A nanobody against an ArsR family regulator

The target is an ArsR family transcriptional regulator from Nocardiopsis.

Target sequence: MLTSEQRLSAIQRLGRALSDPTRCRLLLALLEGPDYPAGLADRLGLTRQNVSNHLACLRDCGLVHTHARGRQVSYELVDDSLAHALEDLLQVVWGTTQPHETLTPSGEQSRAV

Starting nanobody, numbered sequentially like the target: QVQLQESGGGLVQAGGSLRLSCTTSGLTSRILTMSWFRQAPGEEREFVGAISLLIENIDYADSVKGRFTISRDNAKNTFYLQMNSLKTEDTAVYYCAAKALARSRGDRFYVYWGQGTQVTVSS

Backbone model:
């Protein structure tokens, strides 16, 4: 259905979206279900304006869509395939540096596994 | 896929404290949210609180804010509910629940439930 050029463009848009830590946190929050900008702002400790700006970017990248609920607009991931793709990315064992890996309080540094 | 077992329920006097535990096993790395619910006889199941495992925010029902604390011990695969300043209206069966993405078409989420543990608060 999509051309090779359109598929490459879609992957590139995903890459741009995922390059910002705030947009990543928003996508992970939406993995848990639909939510409103106010709720996302509260959960993430961000301003509503900041959240709304990033949600607009995610929508423009084709990763989220909106539903009107009266006077409010909820956001959700565009489909279940994206949700499963995001979950699978979280299960990846990366073979490169992991800058966000958290050391345990015990300080153990085993890399045998 | 995910198995949940609650423990720590019992009889406690009003104003007292109790800590509930929920031990998880199976495909625990795929859990998105861990929650506590409660149900008194003849009433609908009521949300108590939840932790988002991906963004680590914790949310509580208004009726328990300031009295209940959710925590987790990843090394023991155990999810806790610390209940302080207990009231007689906190009497219920408490359930832990785990939400994950559904694997079948038609549903986005699947919720695994424990068997429940009874908490009784006497005056």
């Amino acid at each position: 259905m999509l051309t090779s050029e359109q598929r490459l463009s879609a992957i590139q848009r995903l890459g741009r979206a995922l390059s910002d830590p705030t947009r990543c946190r928003l996508l992970l929050a939406l993995l848990e279900g639909p939510d409103y900008p106010a709720g996302l702002a509260d959960r993430l400790g961000l301003t509503r304006q900041n959240v709304s700006n990033h949600l607009a970017c995610l929508r423009d990248c084709g990763l989220v869509h909106t539903h009107a609920r009266g006077r409010q607009v909820s956001y959700e991931l565009v489909d279940d395939s994206l949700a499963h793709a995001l979950e699978d990315l979280l299960q990846v064992v990366w073979g490169t540096t992991q800058p966000h890996e958290t050391l345990t309080p015990s300080g153990e540094q085993s890399r045998a596994v | 896929q995910v198995q949940l077992q609650e423990s720590g329920g019992g009889l406690v006097q009003a104003g007292g404290s109790l800590r509930l535990s929920c031990t998880t096993s199976g495909l625990t790395s795929r859990i998105l949210t861990m929650s506590w619910f409660r149900q008194a006889p003849g009433e609908e199941r009521e949300f108590v609180g939840a932790i988002s495992l991906l963004i680590e925010n914790i949310d509580y029902a208004d009726s328990v804010k300031g009295r209940f604390t959710i925590s987790r011990d990843n090394a023991k695969n155990t999810f806790y509910l610390q209940m302080n300043s207990l009231k007689t209206e906190d009497t219920a069966v408490y359930y832990c629940a785990a939400k994950a993405l559904a694997r079948s078409r038609g549903d986005r989420f699947y919720v695994y439930w424990g068997q429940g543990t009874q908490v009784t608060v006497s005056s």

The structures and binding outcomes here all come from prediction, and none has been measured.

1. Problem: Should one worry that I55W/K99R/L101Y might wreck binding? Solution: Yes, binding is predicted to worsen greatly, and no reliable pose emerges. In the starting binder, Ile55 rests against the target's Leu28, Ala29, Arg43 and Leu44, while Leu101 meets its Leu31, Ala83, His84 and Glu87. Binder Lys99 hydrogen-bonds to the target's Glu32 backbone. All three replacements are larger, so crowding is plausible.

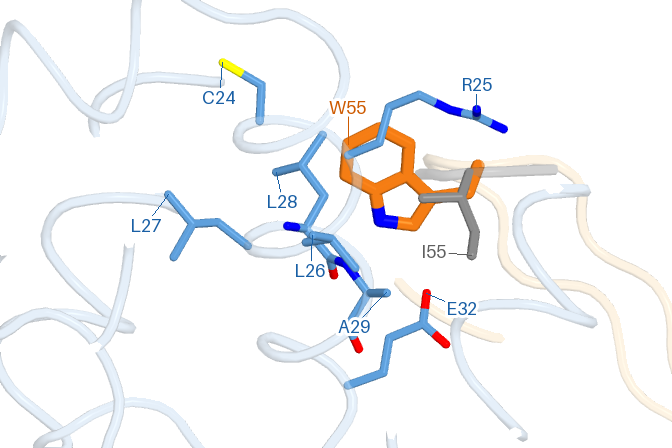
I55W laid onto the earlier pose near target Arg25, Leu28 and Ala29, with the old side chain gray, the new one orange and target residues blue. Dashes in these pictures mark polar contacts in a single prediction; only those that persist from model to model count as bonds in the text.

2. Problem: What does S29G/S52D do to the strength of the complex? Solution: It weakens the predicted complex severely, leaving the binder's placement uncertain. Binder Ser29 in CDR1 hydrogen-bonds to target Gln91, and binder Ser52 in CDR2 to target Glu32. Glycine removes one hydroxyl, while aspartate puts a negative charge beside a glutamate. Either could be costly.

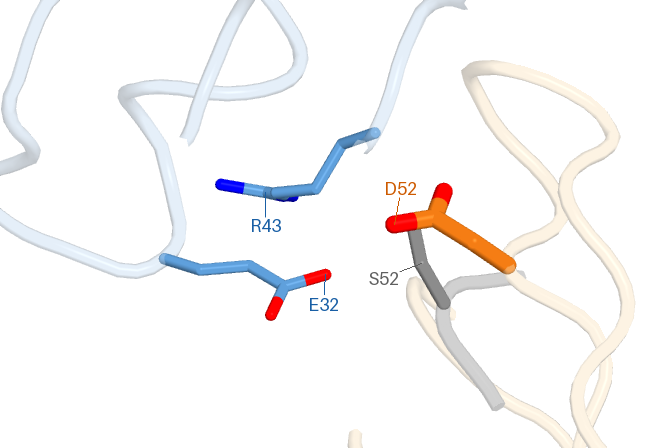
S52D with target Glu32 and Arg43.

3. Problem: Does T33Y/N57G reduce the binder's affinity for the target? Solution: Yes, predicted affinity falls steeply, with no dependable bound structure. Binder Thr33 only grazes target Glu32, and there may be no room for a tyrosine ring. Glycine removes the side chain with which binder Asn57 touches and hydrogen-bonds to target Arg43.

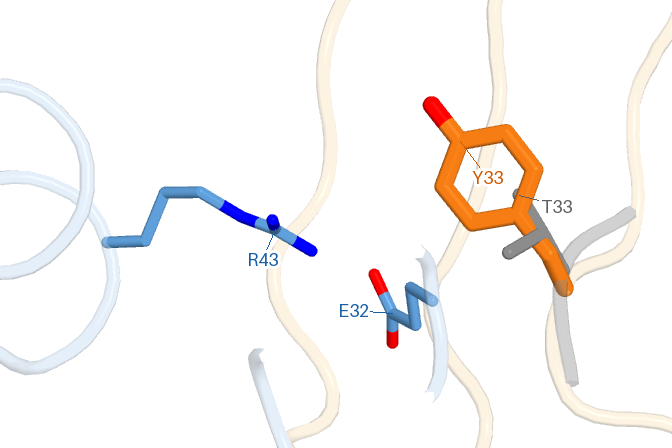
T33Y with target Glu32 and Arg43.

4. Problem: Is there reason to fear that N57D/R108I harms binding? Solution: Yes, modelled binding is far poorer, and the pose is unresolved. Aspartate should complement target Arg43, the partner of binder Asn57. Isoleucine, however, cannot reproduce the hydrogen bond from binder Arg108 in CDR3 to the target's Leu30 backbone. That makes R108I the likelier cause, though it is not tested alone.

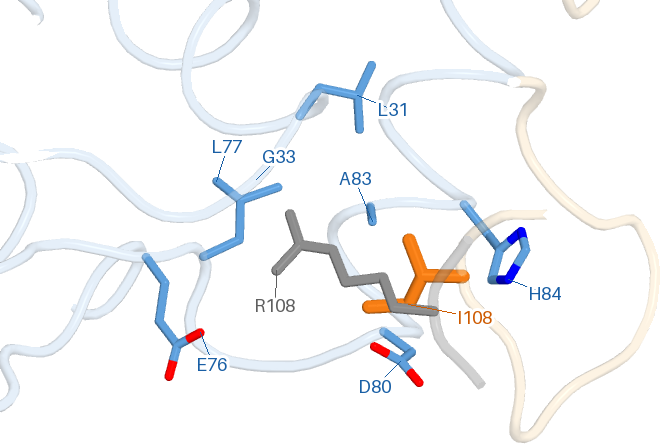
R108I laid onto the earlier pose near target Leu31, Leu77 and Asp80.

5. Problem: How does T33S/F109W affect the strength of the complex? Solution: It strengthens the predicted complex and becomes the best design so far. Binder Phe109 lies against the target's Leu31, Glu32 and Gly33. Tryptophan keeps the latter two contacts and hydrogen-bonds to the Leu31 backbone, so its ring NH may be the advantage. Binder Ser33, like threonine, just brushes Glu32. Elsewhere, binder Ile55 reaches target Arg25, binder Arg103 bonds to the target's His84 backbone, and binder Arg108 trades target Leu30 for Asp80.

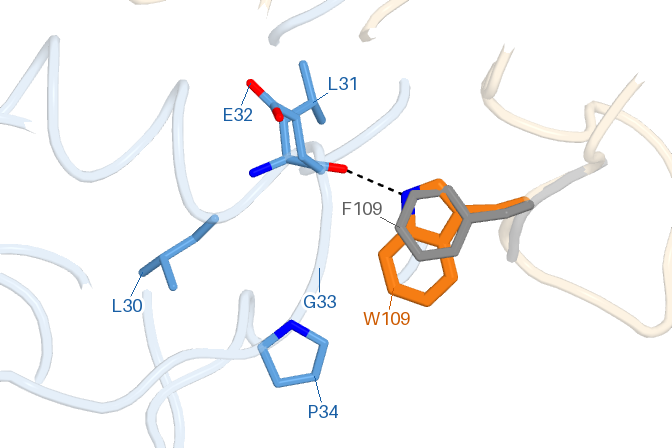
F109W with target Leu31, Glu32 and Gly33.

6. Problem: Does S52T/L101F lower affinity? Solution: Yes, computed affinity drops sharply, and no convincing pose remains. Threonine retains a hydroxyl, but its extra methyl may disturb the hydrogen bond from binder position 52 to target Glu32. Phenylalanine also brings more bulk to where binder Leu101 fits among the target's Leu31, Ala83 and Glu87.

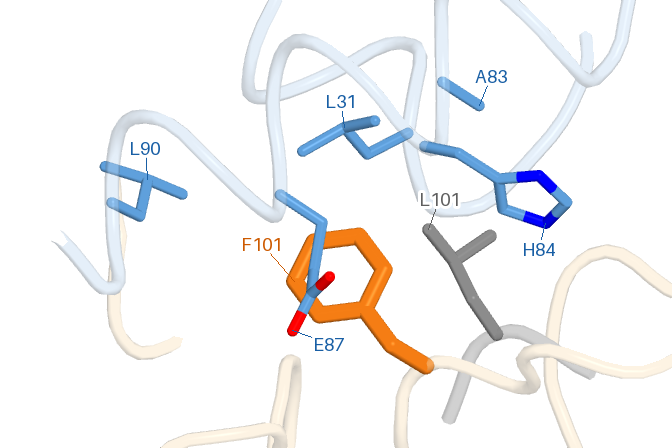
L101F with target Leu31, Ala83, His84 and Glu87.

7. Problem: Should one worry about L54A/N57R spoiling binding? Solution: Yes, predicted binding is much worse, without a trustworthy pose. Binder Leu54 covers a hydrophobic patch formed by the target's Leu28, Leu31 and Leu90, which alanine is probably too short to fill. Arginine at binder position 57 would face the like charge of target Arg43.

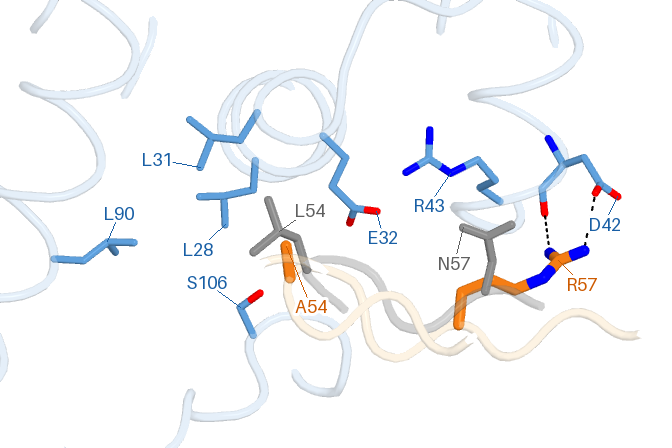
L54A/N57R with target Leu28, Leu31, Arg43 and Leu90.

8. Problem: What does S52N/R103S do to the complex? Solution: It weakens it in the prediction. Binder Asn52 preserves the hydrogen bond to target Glu32. Binder Arg103, however, bonds to the target's His84 backbone and forms salt bridges with its Glu87 and Asp88, whereas serine scarcely reaches His84. Those losses may outweigh a new hydrogen bond from binder Ser33 to Glu32.

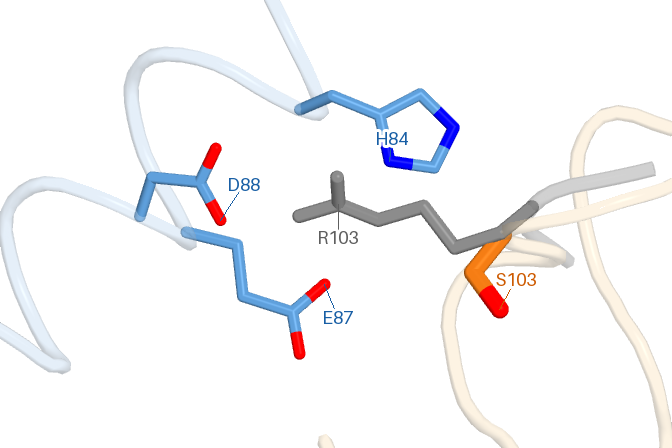
R103S with target His84, Glu87 and Asp88.

9. Problem: Does L101R/W109Q reduce affinity? Solution: Yes, expected affinity declines greatly, and the binder finds no settled position. Both CDR3 mutations replace largely nonpolar side chains with polar ones. Arginine brings charge to binder Leu101's site beside target Leu31 and Ala83, while glutamine lacks the broad ring that binder Trp109 lays over target Glu32 and Gly33. Lost packing is a likely explanation.

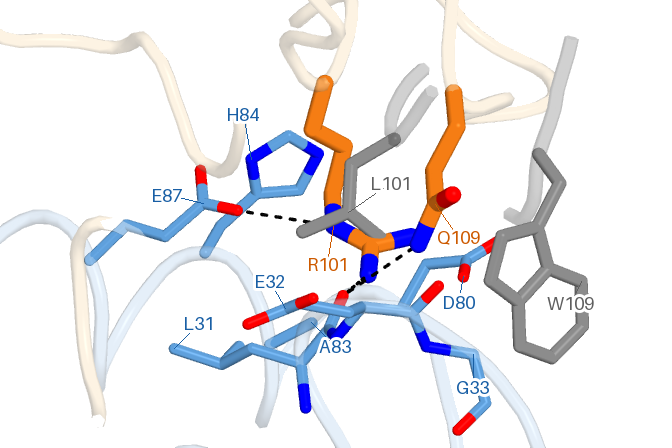
L101R/W109Q with target Leu31, Glu32, Gly33, Ala83 and Glu87.

10. Problem: Is L54E/N57L a cause for concern? Solution: Yes, binding is predicted to suffer badly, with no credible pose. Glutamate at binder position 54 would put a charge against the target's leucine patch and near its Glu32. Leucine at binder position 57 offers target Arg43 no polar partner. Both look like chemical mismatches.

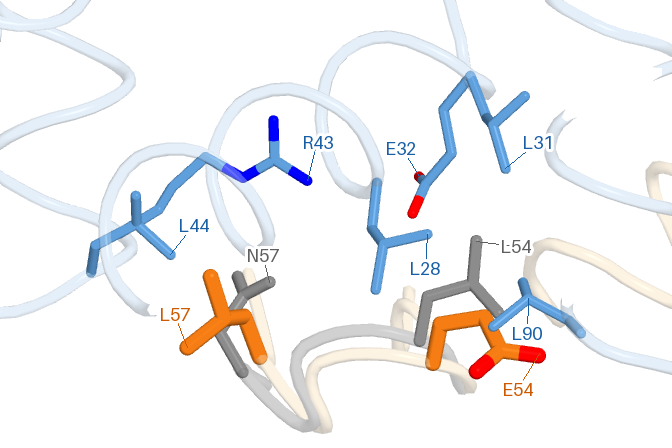
L54E/N57L with target Leu28, Glu32, Arg43 and Leu90.

11. Problem: How does L101F/Y110K change the strength of the complex? Solution: It weakens the modelled complex. Binder Phe101 keeps target Leu31 and Glu87 but exchanges Ala83 for Leu90, and neighboring binder Ala102 loses its backbone hydrogen bond to target His84. The ring may displace the loop. Binder position 110 makes no lasting target contact with either residue. Since L101F holds a pose here, S52T probably contributed to variant 6's larger decline.

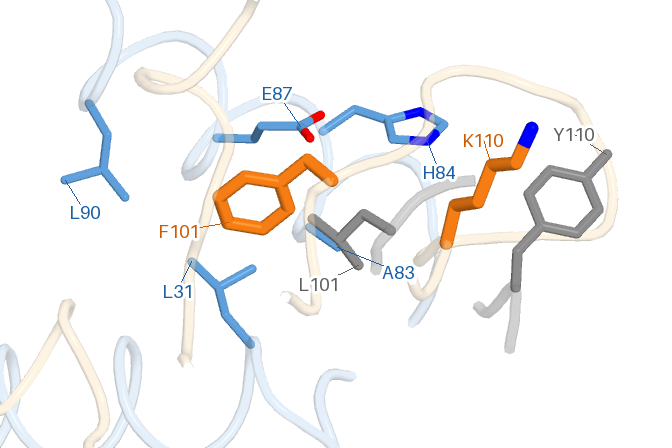
L101F/Y110K with target Leu31, Ala83, Glu87 and Leu90.

12. Problem: Does R108K/W109V cost the binder affinity? Solution: Yes, predicted affinity decreases. Binder Lys108 still touches target Asp80 but lacks arginine's salt bridge. Binder Val109 retains only target Glu32, giving up Gly33 and the hydrogen bond to Leu31. Binder Ser29 also loses its bonds to target Gln91, suggesting that these CDR3 side chains help seat the other loops.

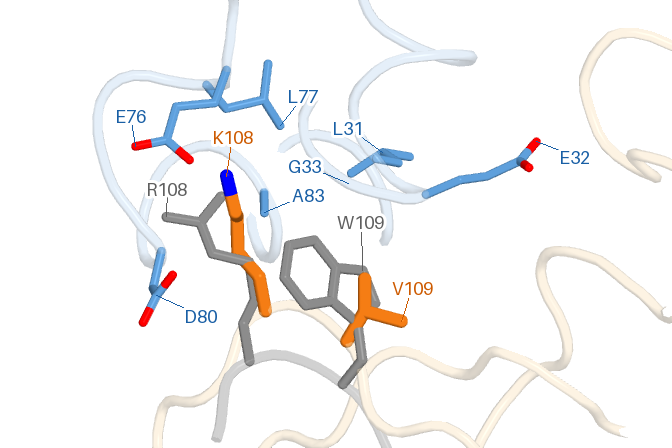
R108K/W109V with target Leu31, Glu32, Gly33 and Asp80.

13. Problem: Should one worry that S29G/L54P/R108D might undermine binding? Solution: Yes, computed binding deteriorates severely, and the pose becomes unreliable. Glycine removes binder Ser29's side-chain bond to target Gln91. Proline may distort CDR2 where binder Leu54 meets the target's leucines, and binder Asp108 would be expected to repel target Asp80. Their separate effects are unknown.

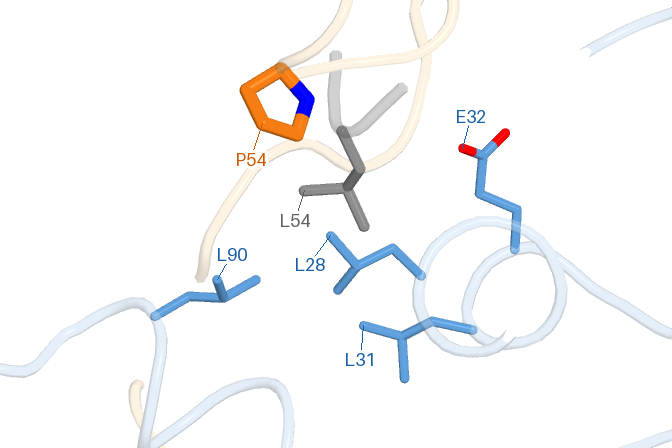
L54P laid onto the earlier pose near target Leu28, Leu31 and Leu90.

14. Problem: What does I55V/R103K do to the strength of the complex? Solution: It weakens the predicted complex, and the pose moves. Binder Val55 keeps the target's Leu28, Ala29 and Leu44 but loses Arg25 and Arg43. Binder Lys103 only skims target His84, without arginine's salt bridges to Glu87 and Asp88. Even conservative mutations seem to sacrifice useful reach.

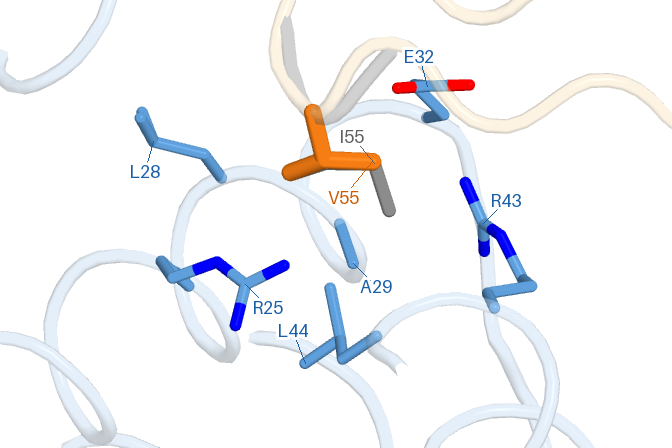
I55V, with the old binder laid onto the new pose, near target Arg25, Leu28, Ala29, Arg43 and Leu44.

15. Problem: Does S52G/I55F/R103K reduce affinity? Solution: Yes, modelled affinity plunges, leaving no clear binding mode. R103K still allows a pose in variant 14, which points toward the CDR2 mutations. Glycine removes binder Ser52's bond to target Glu32, and phenylalanine may be too large for binder Ile55's niche beside target Leu28 and Ala29.

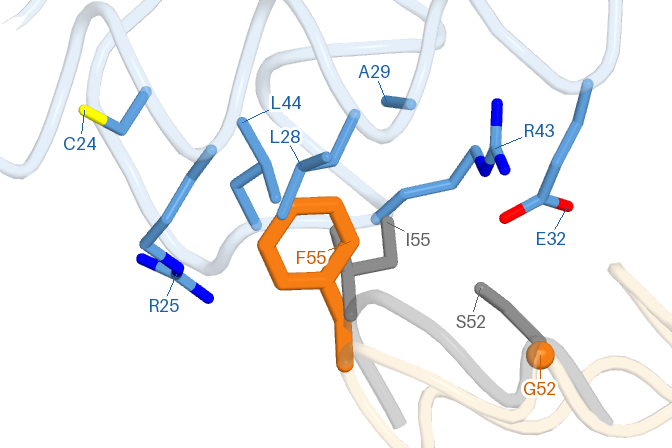
I55F/S52G laid onto the earlier pose near target Leu28, Ala29, Glu32 and Arg43.

16. Problem: Is there reason to fear that R30K/E56Y/N57D harms binding? Solution: No, it is predicted to enhance binding and replaces variant 5 as the best design so far. Binder Asp57 adds a salt bridge to target Arg43, a plausible source of the gain that also supports suspecting R108I in variant 4. Binder Lys30 preserves the salt bridge to target Glu87, and position 56 has no persistent contact before or after. Binder Trp109 gains target Pro34, although binder Ile55 loses target Ala29 and Leu44, and binder Arg103 loses its bond to target His84.

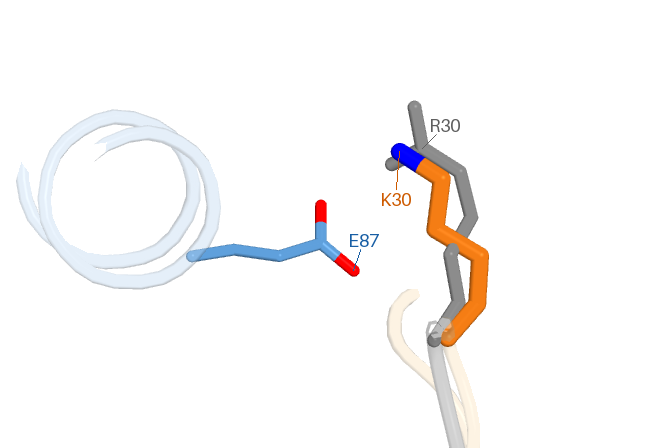
R30K with target Glu87.

17. Problem: How does S29N/L54M affect the strength of the complex? Solution: It strengthens the computed complex and is carried forward. Binder Ser29 by now bonds to target Gln91 only through its backbone, and asparagine adds a side-chain hydrogen bond and closer packing. Binder Met54 keeps target Leu28 and exchanges Leu31 for Glu32 and Leu90, while binder Ile55 regains target Ala29. Flexible, nonpolar methionine may follow this surface better, though the two mutations cannot be credited separately.

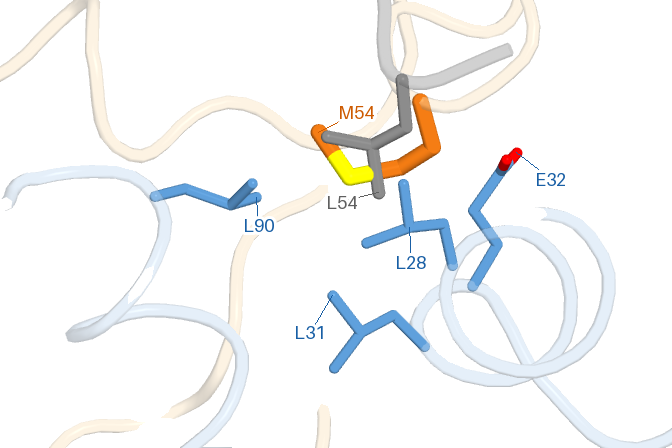
L54M with target Leu28, Leu31, Glu32 and Leu90.

Variant 17 is the best overall, carrying S29N/R30K/T33S/L54M/E56Y/N57D/F109W. It is predicted to bind far better than the start, with moderate confidence in its interface.

Final sequence: QVQLQESGGGLVQAGGSLRLSCTTSGLTNKILSMSWFRQAPGEEREFVGAISLMIYDIDYADSVKGRFTISRDNAKNTFYLQMNSLKTEDTAVYYCAAKALARSRGDRWYVYWGQGTQVTVSS

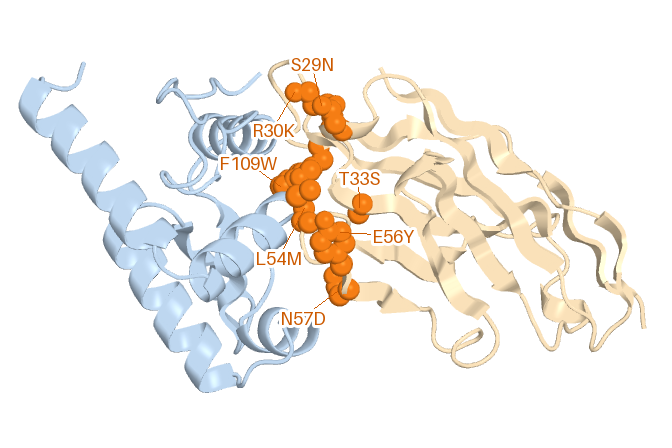
The final complex, with the target pale blue, the binder pale orange and side chains that differ from the start as orange spheres.

The predictions favor nonpolar side chains of fitting size against the target's helices: binder Met54 at Leu28 and Leu90, Ile55 at Arg25 and Ala29, and Leu32 and Leu101 at Leu31. Binder Trp109 covers the target from Leu31 to Pro34 and hydrogen-bonds to its backbone.

Around these, the predictions favor matched polar partners: binder Asn29 for target Gln91, Lys30 for Glu87, Ser52 and Lys99 for Glu32, Asp57 for Arg43, and Arg108 for Asp80. Binder Arg103 also seems worth keeping, although it is not among the final design's main contacts.

They disfavor aromatic rings at binder positions 33, 55 and 101, short or charged residues at 54, smaller residues at 109, replacing Ser52, and like charges facing the target's Glu32, Arg43 or Asp80. Because every variant combines mutations, each of these preferences remains an inference.